Fitting a nanobody to a RelE/ParE family toxin

How do you cover a patch of oily side chains when charged ones sit right beside it? Burying carbon is usually favorable, but taking water away from a carboxylate has a cost. That is the problem posed by our target, a type II toxin-antitoxin system RelE/ParE family toxin from an unclassified Zunongwangia.

Here is the target: MAFKILITTEAKVDIAEGVEWYEDKSAGLGEKFLQDLDLQLNYISRFPEHFQTRDTGFREIGLDKFPYVIVYVFKSNNVIILAVFNTYQDPTKKP

And here is the starting nanobody: QVQLQESGGGLVQAGGSLRLSCAGSGRFDGIIILAWFRQAPGKEREFVSSIRWSGSSTVYRDSVKGRFTIARDNAANAVYLQMNSLKPEDTAVYYCAAFDRALRKAYWGQGTQVTVSS

This is the structural model for those sequences.
Amino acid sequence: MAFKILITTEAKVDIAEGVEWYEDKSAGLGEKFLQDLDLQLNYISRFPEHFQTRDTGFREIGLDKFPYVIVYVFKSNNVIILAVFNTYQDPTKKP
Amino acid sequence: QVQLQESGGGLVQAGGSLRLSCAGSGRFDGIIILAWFRQAPGKEREFVSSIRWSGSSTVYRDSVKGRFTIARDNAANAVYLQMNSLKPEDTAVYYCAAFDRALRKAYWGQGTQVTVSS
């Protein structure tokens, strides 16, 4: 049984920016980014408590083929996506 | 290296208001999410609210939505929690947290006690 995914406005912007950046690099690459993202969202919709940070509250899952991380919380049987970010230290330097 | 210090807790009557402040120091260049958590005696720490460091996305625990408001001041490296219509159930130690994307970990303050009397 899968829990509901709720994506915050800022996380939707993160995703859109990632898609645009990769599509700019190569036609079709934005779709591969979305496919990887969707795979991870599907996983945490079924197993929201599998991954934890050092303290309870913030959870994260990395994409498989792209250097991105999804940060979320699980509350009231909902998975709430807070951010989707590139793992480089400088956010203006995307792969 | 981020240090967080909460203030503004105290004792208040039910129906009253408090404003919590969280002052941050150190390097904030990796911080992407600021949040408040709380922990009542004998209970697990629970999420209260979060705000993105950039942008305006906010998230609230259902039981506080409409009563609590999170805000930030990036120039001051600060996050605030305005708590209105307080209930005895809101009694807890409130913790400020900052999530660092580069280190993939959260920094925590020491907490501030909020006690709501009936």

Numbering runs sequentially along each chain, without an antibody scheme. Every structure and every effect on binding here comes from computation, not experiment.

The target's Phe58, Val71, Val73, Ile80, Leu82 and Phe85 form the oily patch, with its Glu10, Asp14 and Glu60 nearby. The nanobody meets this site with its three CDR loops and part of its framework. Each step edits the current lead, the best design so far.

We begin with S57I in CDR2, and the bottom line is poorer predicted binding. Ser57 hydrogen-bonds to the backbone of target Glu10. Isoleucine rests against target Thr9 and Glu10 and bonds to the latter through its own backbone, but that apparently does not repay the lost hydroxyl.

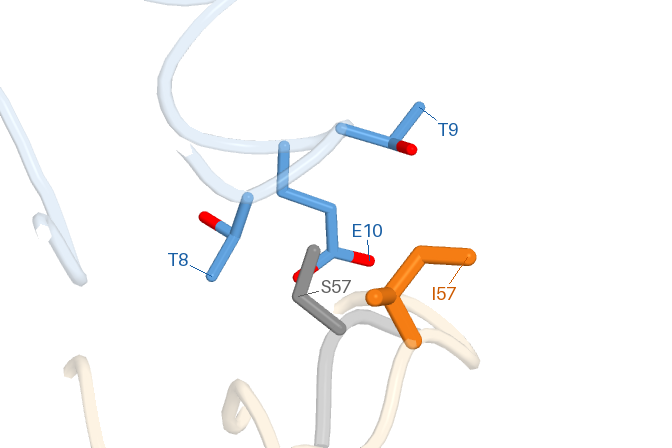
S57I beside target Thr8, Thr9 and Glu10, with the old side chain gray, the new one orange and the target's residues blue. The close-ups each come from a single predicted structure, whose polar contacts are dashed; the description keeps to bonds found in a majority of the models.

For A102R in CDR3, the predicted affinity is essentially unaltered. Alanine and arginine both only graze target Gln89, so we keep the starting design.

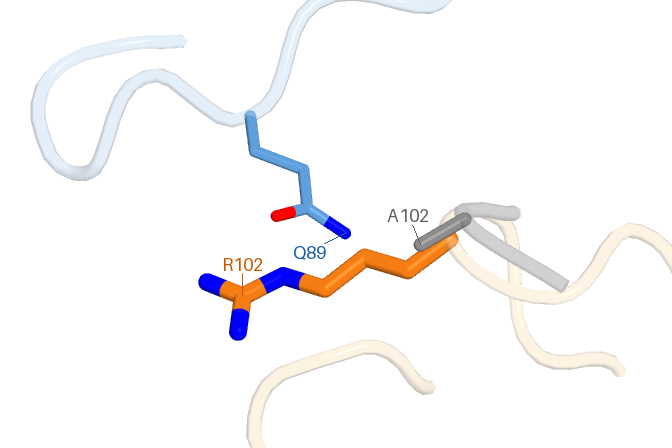
A102R beside target Gln89.

Due to S54A in CDR2, with F99L and R101T in CDR3, the modelled interaction is severely undermined. In the current lead, Phe99 lies against target Phe58, Val71 and Phe85, while Arg101 touches that same Phe85 and bonds to the backbone of target Asn86. The binder's Ser54 hardly reaches the target. The edited design cannot be placed reliably, so lost CDR3 packing is only a plausible explanation.

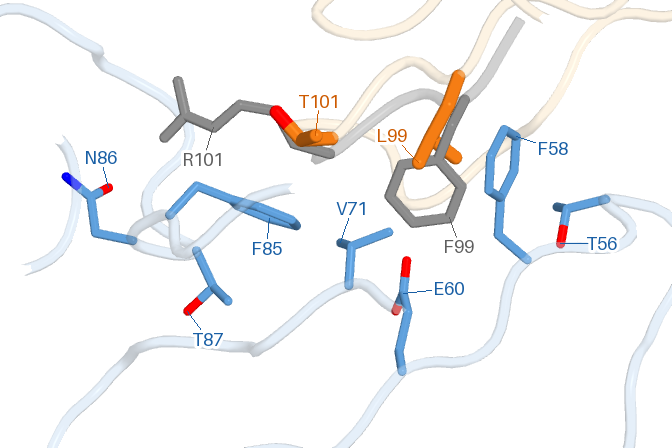
F99L and R101T among target Phe58, Val71, Phe85 and Asn86.

The bottom line on S54R, F99Y and A102R is improved predicted binding. Tyr99 keeps the ring contacts of phenylalanine and adds packing and a hydrogen bond to target Glu60. Both new arginines only brush the target, while the binder's Ala106 picks up target Thr56. Tyrosine suits a boundary between oil and charge, so it is the likeliest contributor, though it is not tested alone. All three edits enter the current lead.

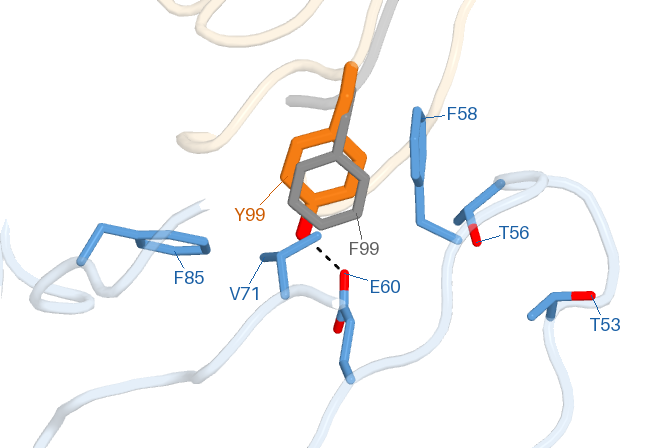
F99Y among target Phe58, Glu60, Val71 and Phe85.

Now S57I returns on this background, and the predicted affinity is compromised. Here Ser57 hydrogen-bonds with both the backbone and the side chain of target Glu10. Isoleucine keeps only the bond from its own backbone, and added packing against target Thr9 seems too little compensation. Serine stays.

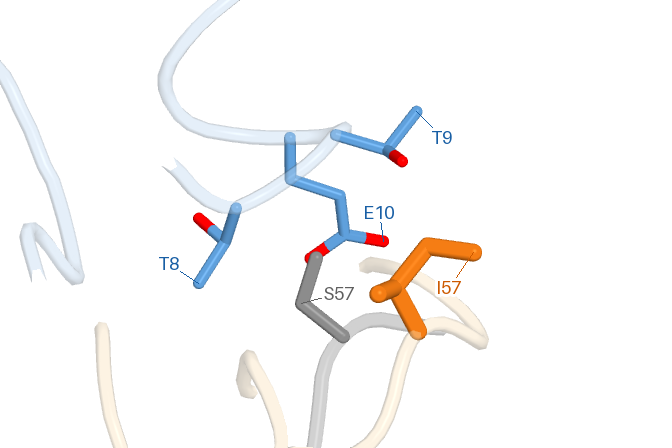
S57I beside target Thr8, Thr9 and Glu10.

With R52Y, R54L and Y99E, the computed interaction is greatly weakened. No dependable pose emerges, but we can see what is removed. Arg52, in CDR2, forms a salt bridge with target Asp14 and bonds to the backbone of target Leu82. Y99E also swaps a packed ring for an acid where target Glu60 could repel it. Either might explain the drop.

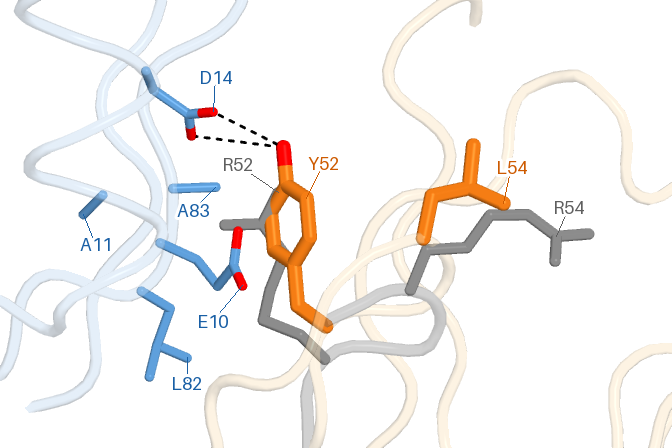
R52Y and R54L near target Glu10, Asp14 and Leu82.

For S50I and V59M in CDR2, with A106Y in CDR3, the bottom line is far poorer predicted binding. Before the edits, Ser50 skims target Leu82, Val59 sits on target Ile80 and Leu82, and Ala106 meets target Thr56. Every replacement is larger, which suggests crowding, but there is no trustworthy model of the complex to confirm it.

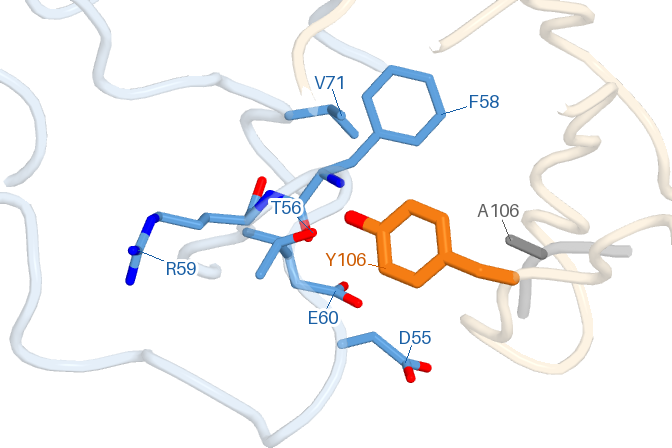
A106Y near target Asp55, Thr56 and Phe58.

For T58G in CDR2, the predicted affinity is improved, and glycine joins the current lead. Neither residue holds a steady contact with the target, so direct contacts do not explain this. Glycine may let the loop settle differently: the binder's Val59 shifts from target Ile80 to Thr8, and its Ser57 now scarcely meets target Glu10. Farther off, its Ala106 leaves target Thr56.

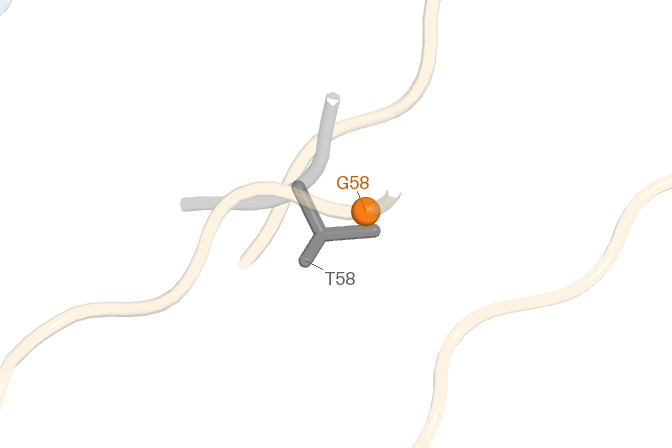
T58G, with no target residue close enough to be drawn.

Due to I33L in CDR1, S56Q in CDR2 and R104Y in CDR3, the modelled interaction is badly undermined. Leu33 keeps target Phe58 and Leu82 but loses Val71. Tyr104 gives up arginine's salt bridge to target Glu60 and leans on target Phe85, while binder position 56 stays marginal. We cannot separate the effects of these edits.

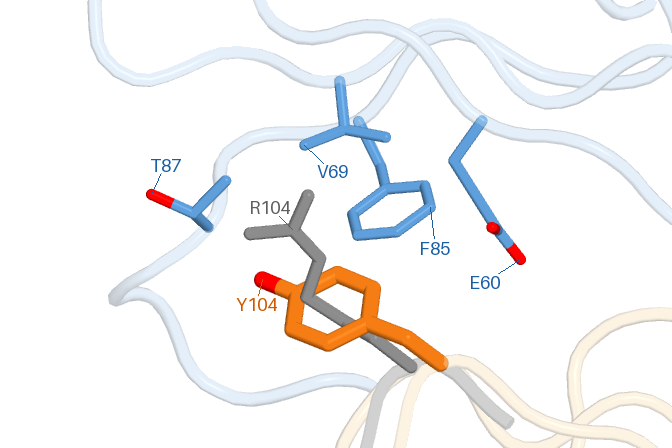
R104Y near target Glu60, Val69, Phe85 and Thr87.

The bottom line on S57R, R102M and A106Y is much poorer computed binding. Arg57 reaches target Thr9, Met102 trades target Pro91 for Gln89, and Tyr106 adds a hydrogen bond to target Asp55 while still touching Phe58. But packing is lost elsewhere, including binder Glu46 against target Lys75. Both designs carrying Tyr106 fare badly, hinting that its bulk disturbs the fit.

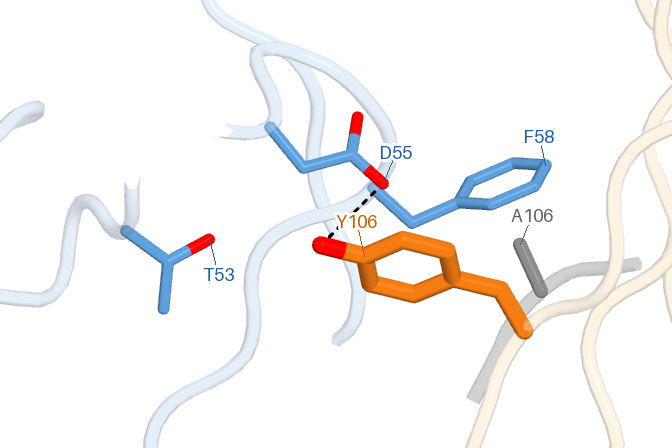
A106Y beside target Thr53, Asp55 and Phe58.

For R54K, Y99N and R102Y, the expected affinity is heavily compromised. Asn99 retains only target Phe58, losing Glu60, Val71 and Phe85. Lys54 drops the contact arginine had developed with target Lys94, and Tyr102 moves to target Gln89 and Asp90. The missing ring at binder position 99 is the likeliest cause, since a small amide cannot span that patch.

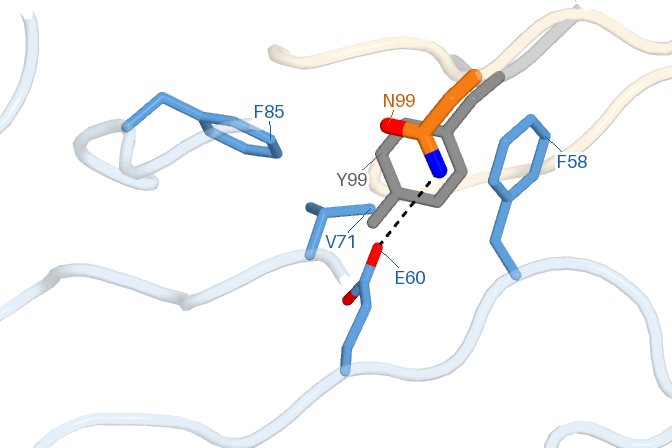
Y99N among target Phe58, Glu60, Val71 and Phe85.

With R101A, the modelled interaction is largely undisturbed. Alanine loses hydrogen bonds to the backbone of target Asn86 and Gln89, along with packing against Gln89 and Pro91, yet still touches target Phe85. Perhaps those bonds are worth little more than bonds to water. The current lead keeps Arg101.

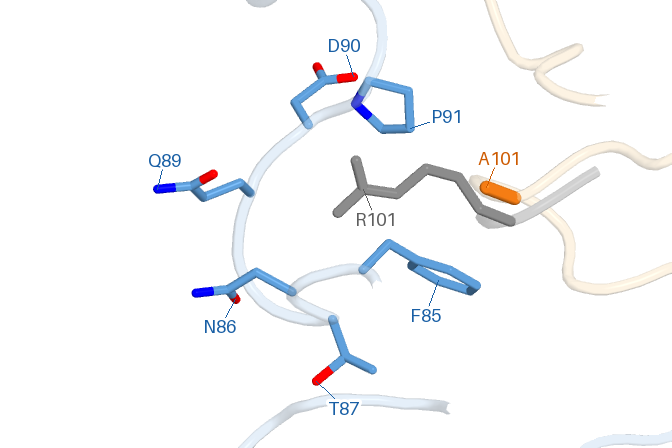
R101A near target Phe85, Asn86, Gln89 and Pro91.

Next come I32L in CDR1, S57I and A106Q, and the bottom line is improved predicted binding. All three are carried forward. Leu32 rests on target Phe85, as isoleucine did. Gln106 keeps alanine's contact with target Phe58 and adds a hydrogen bond to its backbone, while framework Phe37 gains target Val73. Ile57 covers target Thr9 and Glu10.

Why is S57I acceptable now? Serine's hydrogen bonds are already gone after T58G, so there may be little left to lose. Or its companions may outweigh a cost, since this step isolates none of them.

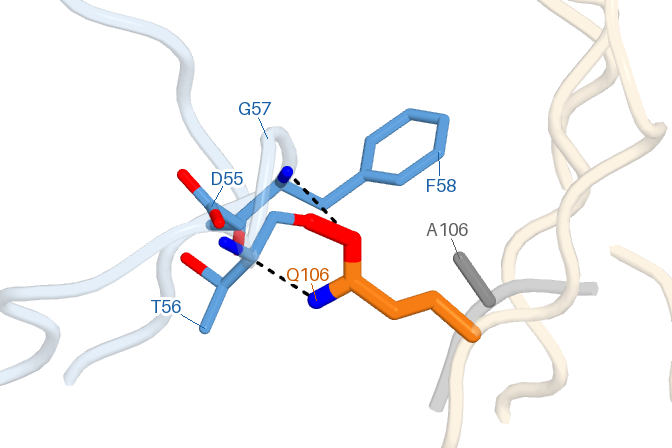
A106Q beside target Asp55, Thr56, Gly57 and Phe58.

For R52N, the predicted affinity is compromised. Asparagine hydrogen-bonds to target Glu10, but forfeits the salt bridge to target Asp14, the bond to the Leu82 backbone and the packing against Ala83. As a lone edit, it is good evidence that arginine's reach and charge matter here.

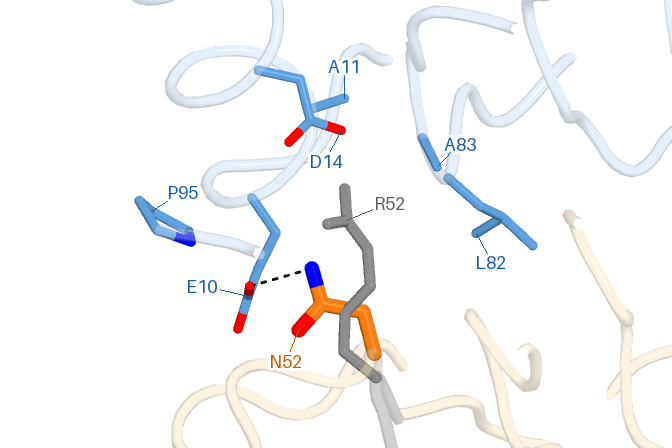
R52N near target Glu10, Asp14, Leu82 and Ala83.

Due to L32F, Y99T and R104K, the computed interaction is sharply undermined. The residues replaced are Leu32 on target Phe85, Tyr99 across the oily patch, and Arg104 paired with target Glu60. The new contacts are too uncertain to describe, but once again a design without a ring at binder position 99 falls far behind.

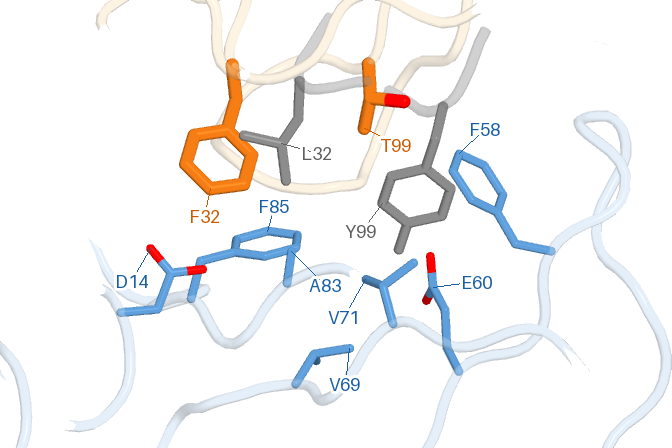
Y99T and L32F among target Phe58, Glu60, Val71 and Phe85.

The bottom line on I57M is that predicted binding is about the same. Methionine keeps target Thr9 and lets go of Glu10, suggesting that this bit of packing is dispensable. Ile57 stays.

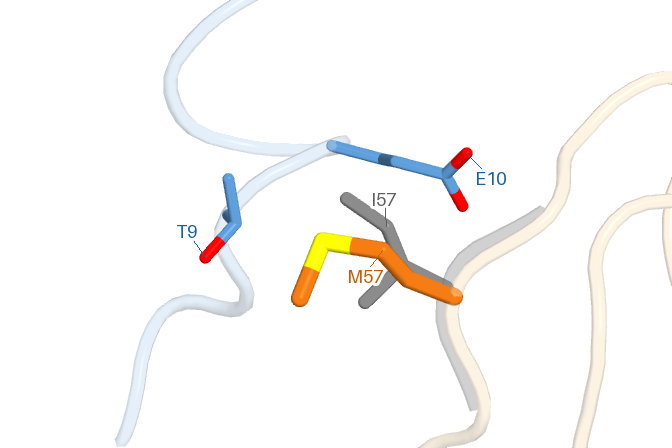
I57M beside target Thr9 and Glu10.

For R104F, the predicted affinity is practically unaltered. The salt bridge to target Glu60 disappears, but the ring settles against target Glu60, Phe85 and Thr87. Packing seems to substitute for charge pairing, and the current lead retains Arg104.

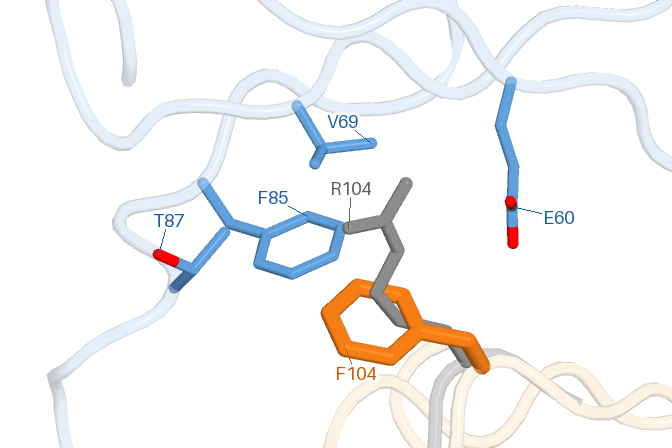
R104F near target Glu60, Val69, Phe85 and Thr87.

The best design overall carries I32L, S54R, S57I, T58G, F99Y, A102R and A106Q. It is predicted to bind far better than the start, with a confidently modelled interface.

Its sequence is: QVQLQESGGGLVQAGGSLRLSCAGSGRFDGILILAWFRQAPGKEREFVSSIRWRGSIGVYRDSVKGRFTIARDNAANAVYLQMNSLKPEDTAVYYCAAYDRRLRKQYWGQGTQVTVSS

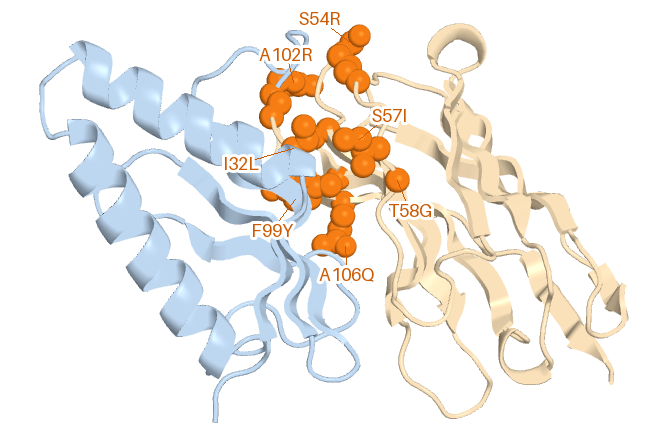
The whole final complex, with the target pale blue, the binder pale orange and side chains that differ from the start as orange spheres.

So what does this target want? The predictions favor an aromatic ring at binder position 99 over target Phe58, Val71 and Phe85, probably best as a tyrosine that also reaches Glu60. They favor arginine at binder position 52, spanning target Asp14 and the Leu82 backbone. Around these, the binder's Leu32, Ile33, Phe37 and Phe47 supply hydrophobic cover. Glycine is favored at binder position 58, and glutamine at 106 fits the best combination.

There is more latitude at binder positions 101, 102 and 104, where single edits leave predicted binding about level. The predictions argue against shortening Arg52, or replacing Ser57 with isoleucine while it still hydrogen-bonds to target Glu10. Less directly, because those edits come in groups, they also argue against removing the ring at binder position 99 or putting a bulky tyrosine at 106.